The target is Methylated-DNA-[protein]-cysteine S-methyltransferase DNA binding domain-containing protein, from Bacteria candidate phyla.

Target sequence: MPKVSKSQSAFAQAVYQLVRAIPKGKVMTYGQVAALLGHPRAAQQVGWVLHWSDFKEVPYQRVVNRFGSLADGYTRGGRQAHKFDLESEGIEVQDDMTIDLDRYLWHPPVKAVPKLARPEDLVLIDFASRPPRSNKIR

Starting minibinder sequence: DEELYEAFEATLEEAKAGGSEEAQLYAEMGEMIADRAERAREAGDPEDLREARKYMREFMSDFRKYAQ

Modelled complex:
């Protein structure tokens, strides 16, 4: 009946793998994650996937929006809990509940980006062995 | 209640019928929500049911914006 329970979203599994690779003290944006996985308009879906994770195994605190703003929907504690977790990793959170993306944004190497079953992404990842063209959303 | 679930299922079917990769992503997300909602009903856990309804509403709202 329910279909996708275990073979579930290849997208979700790729999100988990990429986010697990973010080093302590660094972050990515939802849009950056989505774009690197071949779905540049899927930032919202990245957010859902991370919220749906079993939180303890995925360092979802290391994902912020494109302005560096902390997440209102972060766990039960919201932005304050997100701030606490980022600060515990040595990331400075500004008074307006943002972080300085110039300091903390991680630019993953190609090998850290999981392969997806999308031809476009597979071709880019397989061909280049180098960072994807759109590492950053500018 | 029943209207929410019916609307959610209709939205999910619309996403599954979509031909774009984005529609298929929505279908994947909706299936995950449906699975958790079904489990919450089987277990009878009121907190899990409330959370599932919240995600169903968010899913429908977001898909509607995408589809329009």
């Amino acid at each position: 009946m329910p279909k996708v329970s275990k073979s579930q979203s290849a997208f979700a599994q790729a999100v988990y793998q990429l986010v697990r690779a973010i080093p302590k003290g660094k972050v990515m944006t939802y849009g950056q994650v989505a774009a690197l996985l071949g779905h540049p308009r899927a930032a919202q879906q990245v957010g859902w996937v991370l919220h749906w994770s079993d939180f303890k195994e995925v360092p979802y605190q290391r994902v912020v929006n494109r302005f560096g703003s902390l997440a209102d929907g972060y766990t039960r504690g919201g932005r304050q809990a997100h701030k606490f977790d980022l600060e515990s990793e040595g990331i400075e959170v500004q008074d307006d509940m943002t972080i300085d993306l110039d300091r903390y944004l991680w630019h993953p190497p190609v090998k850290a980006v999981p392969k997806l079953a999308r031809p476009e992404d597979l071709v880019l990842i397989d061909f280049a062995s180098r960072p994807p063209r759109s590492n950053k959303i500018r | 209640d029943e209207e929410l679930y019916e609307a959610f299922e209709a939205t999910l079917e619309e996403a599954k019928a979509g031909g774009s990769e984005e529609a298929q992503l929505y279908a994947e997300m909706g299936e995950m929500i449906a699975d958790r909602a079904e489990r919450a009903r089987e277990a009878g856990d009121p907190e899990d049911l409330r959370e599932a309804r919240k995600y169903m509403r968010e899913f429908m709202s977001d898909f509607r914006k995408y589809a329009q």

All structures and binding effects described here are computed predictions, not experimental measurements.

The first round makes the binder replacements E31->R + Y55->Q. E31, on helix 2, has no steady target contact, while Y55, on helix 3, rests against the target's H51 and W52. The predicted effect on binding is detrimental, and the starting design remains the running best. The variant cannot be placed reliably on the target, possibly because glutamine lacks the broad ring that tyrosine lays against aromatic neighbors.

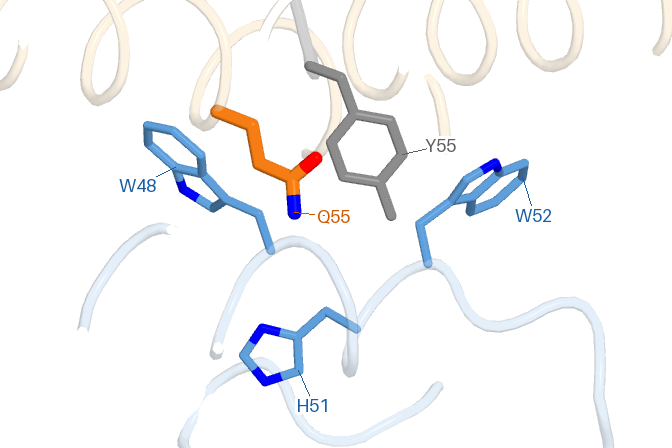
Y55->Q beside target W48, H51 and W52, with the old side chain gray, the new one orange and target residues blue. The close-ups each come from a single predicted structure, whose polar contacts are dashed; only those that persist from model to model count as bonds in the text.

Next comes L25->V + R36->L + E58->Q. On helix 2, L25 meets target F11 and H39 and R36 meets target W52; E58, on helix 3, grazes target W48. Swapping these in is expected to leave a weaker binder, so they are dropped. No dependable binding arrangement emerges. The shorter valine may fail to reach its partners, although its effect is not isolated.

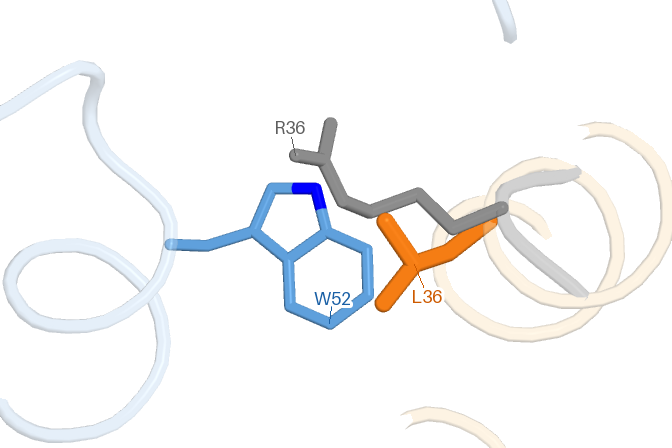
R36->L near target W52, with the variant laid onto the earlier pose.

The replacements E28->I + D35->V + E38->M all fall on helix 2. E28 lies against target S9 and hydrogen-bonds to it, D35 brushes target S5, and E38 has no steady partner. Introducing them decreases predicted affinity, and they are set aside. The binder's placement is uncertain. An isoleucine side chain cannot hydrogen-bond to serine, which may contribute.

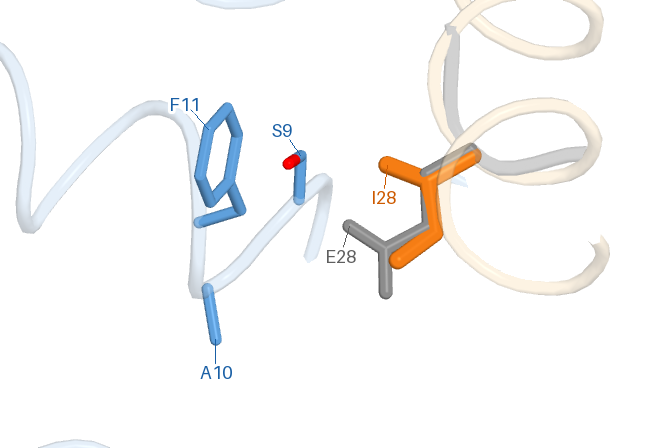
E28->I near target S9, A10 and F11, overlaid on the earlier pose.

In E31->R + I33->F, the noncontacting E31 changes along with I33, a helix 2 residue that leans on target W52. This variant underperforms the running best in modelled binding and is discarded. It has no convincing docked position; perhaps phenylalanine is too bulky for the space beside the tryptophan.

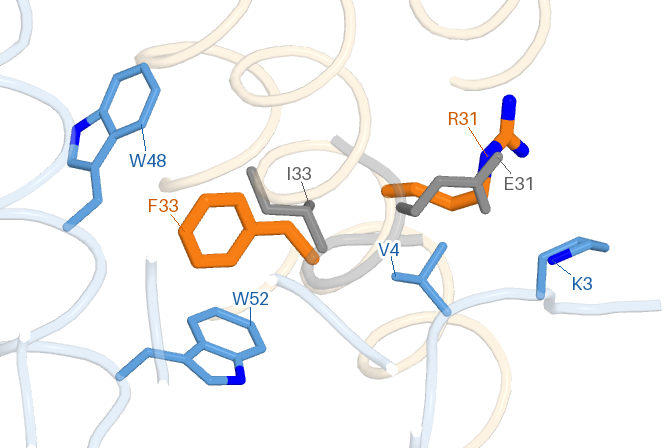
E31->R + I33->F on the earlier pose, with target K3, V4, W48 and W52.

The following round pairs E31->R + R36->L. Of the old residues, only R36 holds a target contact, with W52. The computed effect on binding is unfavorable, so the starting design stays. With no trustworthy structure for the variant, contacts cannot say which replacement is responsible.

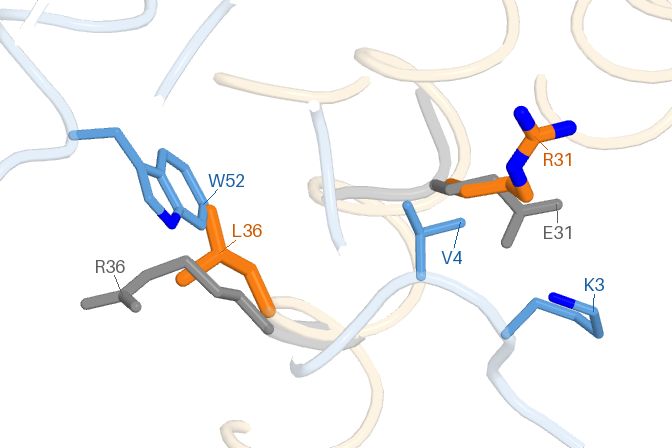
E31->R + R36->L on the earlier pose, with target K3, V4 and W52.

Helix 3 receives D48->K + F59->Y. The binder's D48 has no lasting target contact, whereas F59 sits against the target's W48. Swapping in the pair is predicted to give a stronger binder, which becomes the running best. The pose shifts, Y59 keeps the tryptophan contact, and K48 finds no steady partner. Tyrosine preserves aromatic packing while adding a hydroxyl, and lysine reverses a charge; either could underlie the gain.

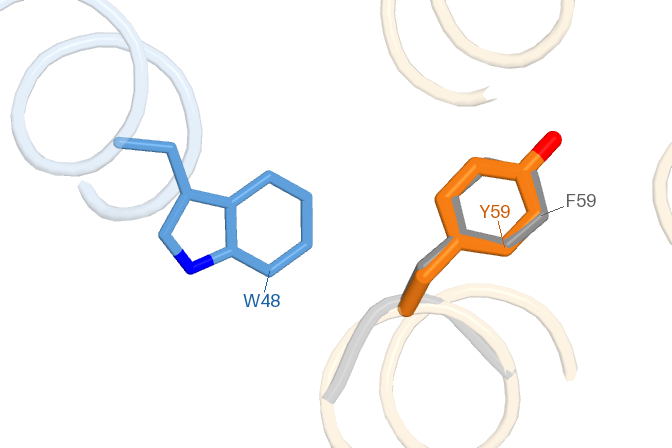
F59->Y beside target W48, with the old binder laid onto the new pose.

G19->Q + E31->R alters a loop glycine and the helix 2 glutamate, neither in steady contact with the target. Introducing them increases predicted affinity, and both are carried forward. The binder shifts, but neither new residue engages the target consistently, so direct contacts do not explain the result. R31 also appeared in three losing variants, a reminder that a replacement cannot be judged apart from its companions and background.

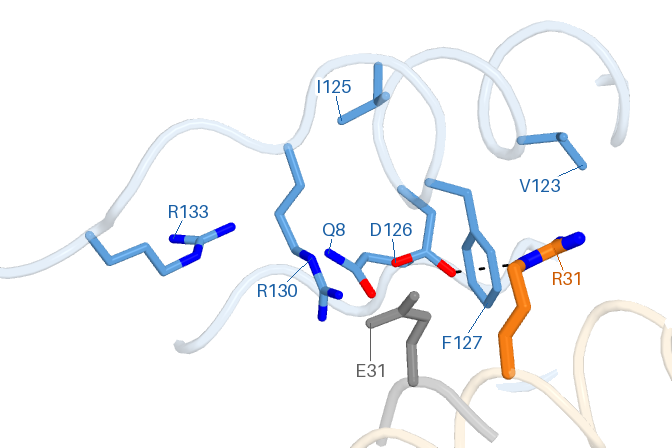
E31->R with target residues including Q8, D126, F127 and R130.

The next set is D1->S + A52->V + Y55->Q. The terminal D1 and helix 3's A52 lack stable target contacts, while Y55 now nestles against target W48, H51 and W52. The variant falls far short of the running best in predicted binding and is not kept. No reliable complex is found, plausibly because the tyrosine ring is gone from this aromatic patch.

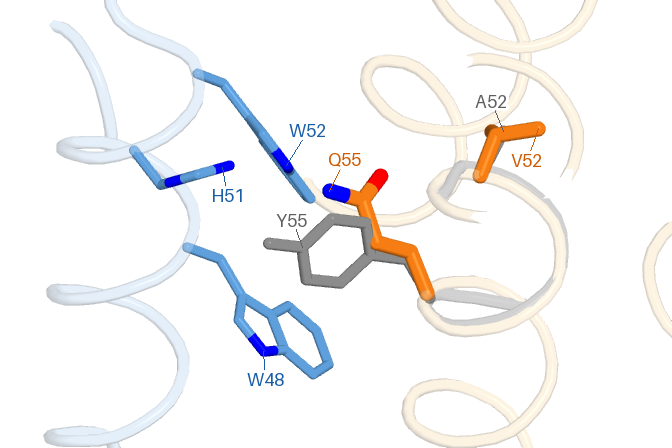
A52->V + Y55->Q on the earlier pose, with target W48, H51 and W52.

In D35->N + E51->R + Y55->I, D35 currently has no steady partner, E51 on helix 3 hydrogen-bonds to target H51, and Y55 covers the aromatic patch. The predicted effect is severely detrimental, and the running best stands. The binding geometry is unresolved. Arginine cannot accept a hydrogen bond as glutamate does, and branched isoleucine, though hydrophobic, may substitute poorly for a flat ring.

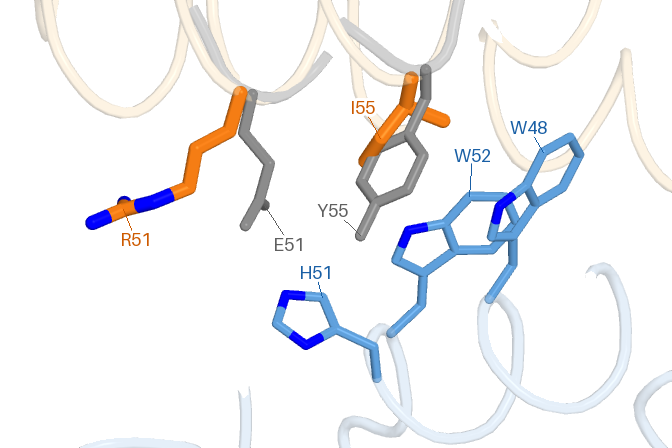
E51->R + Y55->I on the earlier pose, with target W48, H51 and W52.

I33->F + Y55->Q changes two residues that meet target W52 from different helices, with Y55 also reaching target W48 and H51. Swapping them in is expected to leave a much weaker binder, and neither is retained. The variant finds no credible pose, suggesting that the packing around the tryptophan is disrupted.

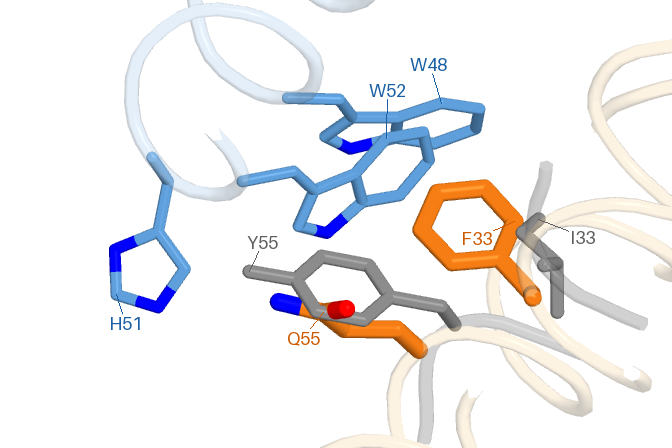
I33->F + Y55->Q on the earlier pose, with target W48, H51 and W52.

Another round tries M29->L + I33->H + P46->E. M29, on helix 2, lies among target F11, Q45, W48 and V49; I33 touches target W52; and P46, on helix 3, has no regular contact. Introducing the set sharply decreases computed affinity, so it is dropped. The new contacts cannot be assigned with confidence. Placing a more polar histidine at a hydrophobic contact is one possible cause.

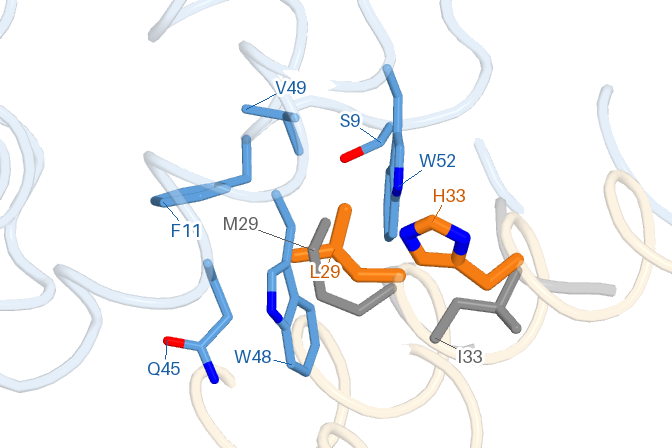
M29->L + I33->H on the earlier pose, with target F11, Q45, W48, V49 and W52.

A23->S + Y55->Q combines a noncontacting helix 2 position with the tyrosine on target W48, H51 and W52. This binder is predicted to underperform the running best by a wide margin and is rejected. Its placement is again uncertain. Since the alanine replacement is modest, suspicion falls mainly on the loss of Y55.

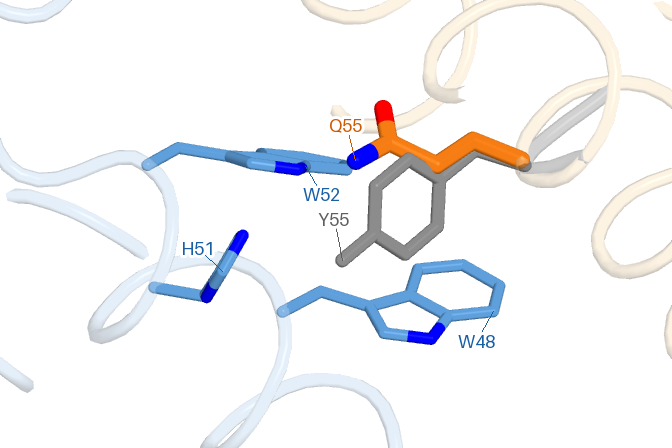
Y55->Q on the earlier pose, with target W48, H51 and W52.

Helix 2 next takes E21->P + R36->L. At this stage E21 only skims target H39, and R36 lies along target W52. The modelled effect on binding is favorable, making this the running best. In a shifted pose, P21 and L36 keep those respective contacts. Leucine may supply the nonpolar surface that arginine's stem provided, and proline can suit the start of a helix. L36 appeared in two earlier losses, however, and cannot take the credit alone.

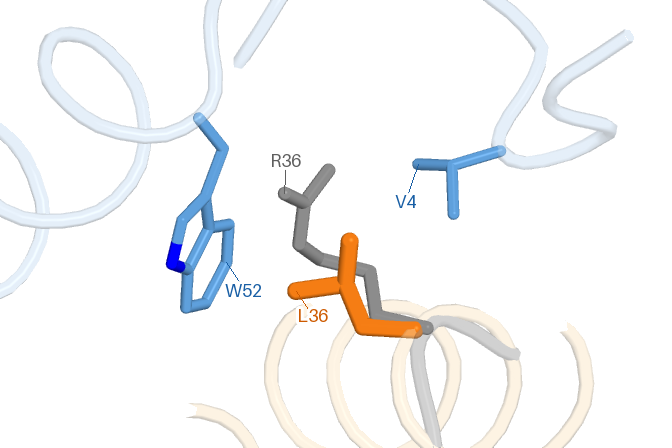
R36->L near target V4 and W52, with the old binder laid onto the new pose.

In A37->L + Y55->Q + S61->E, neither A37 on helix 2 nor S61 on helix 3 steadily meets the target, while Y55 still contacts target W48, H51 and W52. Swapping these in leaves a far weaker predicted binder, and the running best is unchanged. No well-defined complex results. Y55->Q has now lost with varied companions, making it the likely common cause.

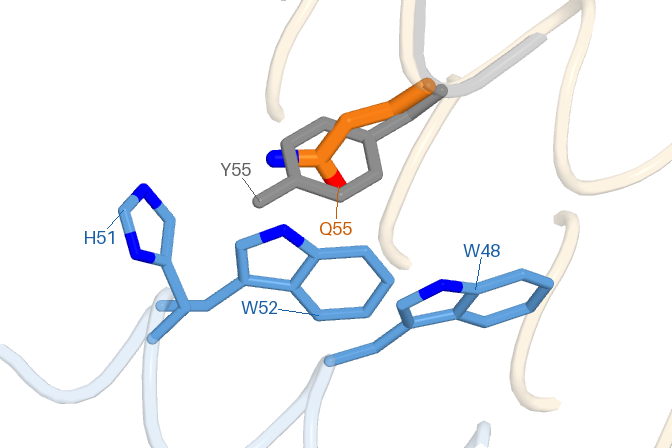
Y55->Q overlaid on the earlier pose beside target W48, H51 and W52.

The next replacements are M29->L + L36->K + D62->N. M29 contacts target F11, Q45, W48 and V49, L36 rests on target W52, and D62, on helix 3, hydrogen-bonds to target Q45. Introducing them increases predicted affinity, and all three enter the running best.

The pose shifts: L29 retains target Q45 and W48, K36 stays on target W52, and N62 bonds to target Q44. Elsewhere, hydrogen bonds form from binder E58 to target Q44 and from binder Y66 to target R41, the latter involving backbone. This wider polar network may explain the gain. The result also shows that L29 can be accommodated, pointing toward its companions or background in the earlier loss.

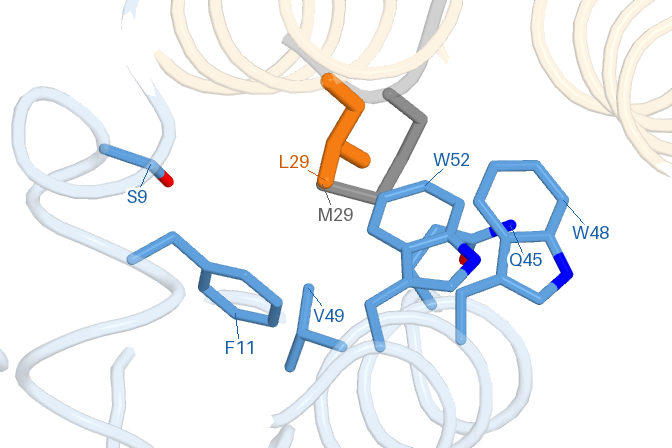
M29->L among target S9, F11, Q45, W48, V49 and W52.

Y5->F + A34->S + E38->A changes one position on helix 1 and two on helix 2, none with a persistent target contact. The variant roughly matches the running best in predicted binding and is not adopted. The new residues are likewise unengaged, which probably accounts for the neutral result.

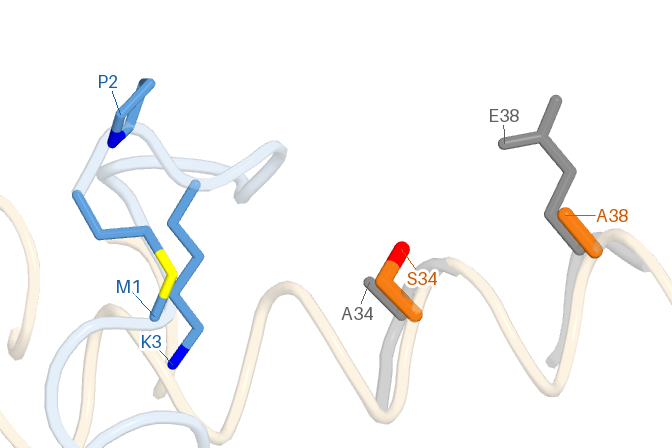
A34->S + E38->A with target M1, P2 and K3.

L12->R + R31->K also involves residues without steady target partners, on helices 1 and 2. The predicted effect is detrimental, so the pair is dropped. R12 makes no stable contact and K31 only brushes target Q8, which explains little. A charge in place of leucine might disturb the binder's own helix packing.

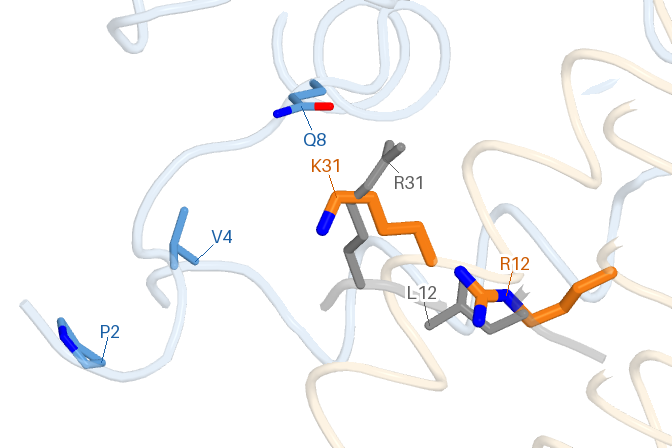
L12->R + R31->K with target P2, V4 and Q8.

In Y55->H + N62->G, the old tyrosine lies against target W48 and W52 and hydrogen-bonds to the latter, while N62 bonds to target Q44. Swapping in the pair is expected to leave a much weaker binder, and it is not kept. H55 preserves the tyrosine's contacts in a shifted pose, but G62 has no steady partner and binder E58 also loses target Q44. New hydrogen bonds, from binder K65 to target R41 through backbone and from binder Y66 to target H39, apparently do not compensate. The lost bonds, the smaller ring and glycine's tendency to loosen helices could all contribute.

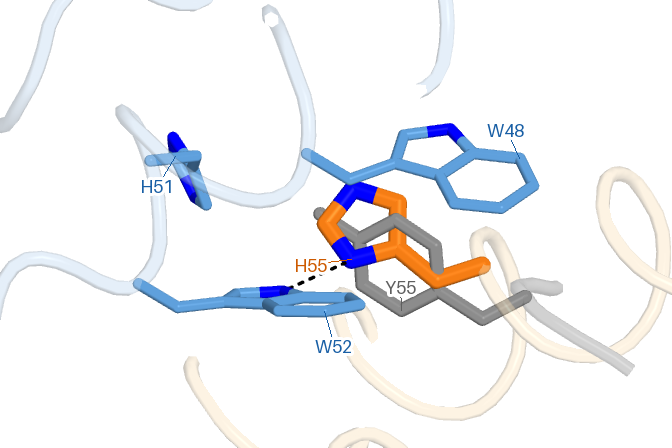
Y55->H beside target W48, H51 and W52.

The best design overall carries G19->Q + E21->P + M29->L + E31->R + R36->K + D48->K + F59->Y + D62->N. It is predicted to bind far better than the start, with a confidently modelled interface.

Final sequence: DEELYEAFEATLEEAKAGQSPEAQLYAELGRMIADKAERAREAGDPEKLREARKYMREYMSNFRKYAQ

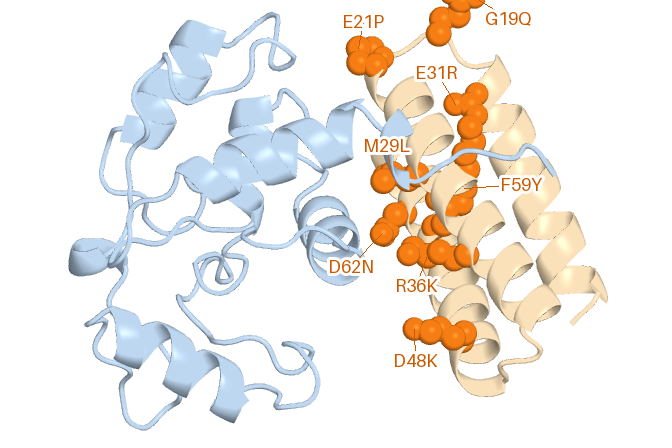
The final complex, with the target pale blue, the binder pale orange and side chains that differ from the start as orange spheres.

The predictions favor a binder whose helices 2 and 3 surround the target's W48 and W52. On helix 3, this means tyrosine at position 55 and an aromatic ring at 59. On helix 2, it means nonpolar surface from L29, M32 and I33, with L25 covering target F11 and H39. Position 36 can meet target W52 with arginine, leucine or lysine, which suggests that a hydrocarbon stretch is what it needs; the best design uses lysine.

Around this core, the favored design places hydrogen-bonding residues: binder E28 at target S9 and the backbone of target A10 and F11, Y26 at target Q45, E51 at target H51, E58 and N62 at target Q44, and Y66 in a backbone bond with target R41.

The predictions argue most consistently against replacing Y55, since every variant with glutamine, isoleucine or histidine there loses. They also discourage phenylalanine or histidine at 33 and the removal of hydrogen-bond partners at 28, 51 or 62. Because every round changes several residues together, each of these preferences remains an inference.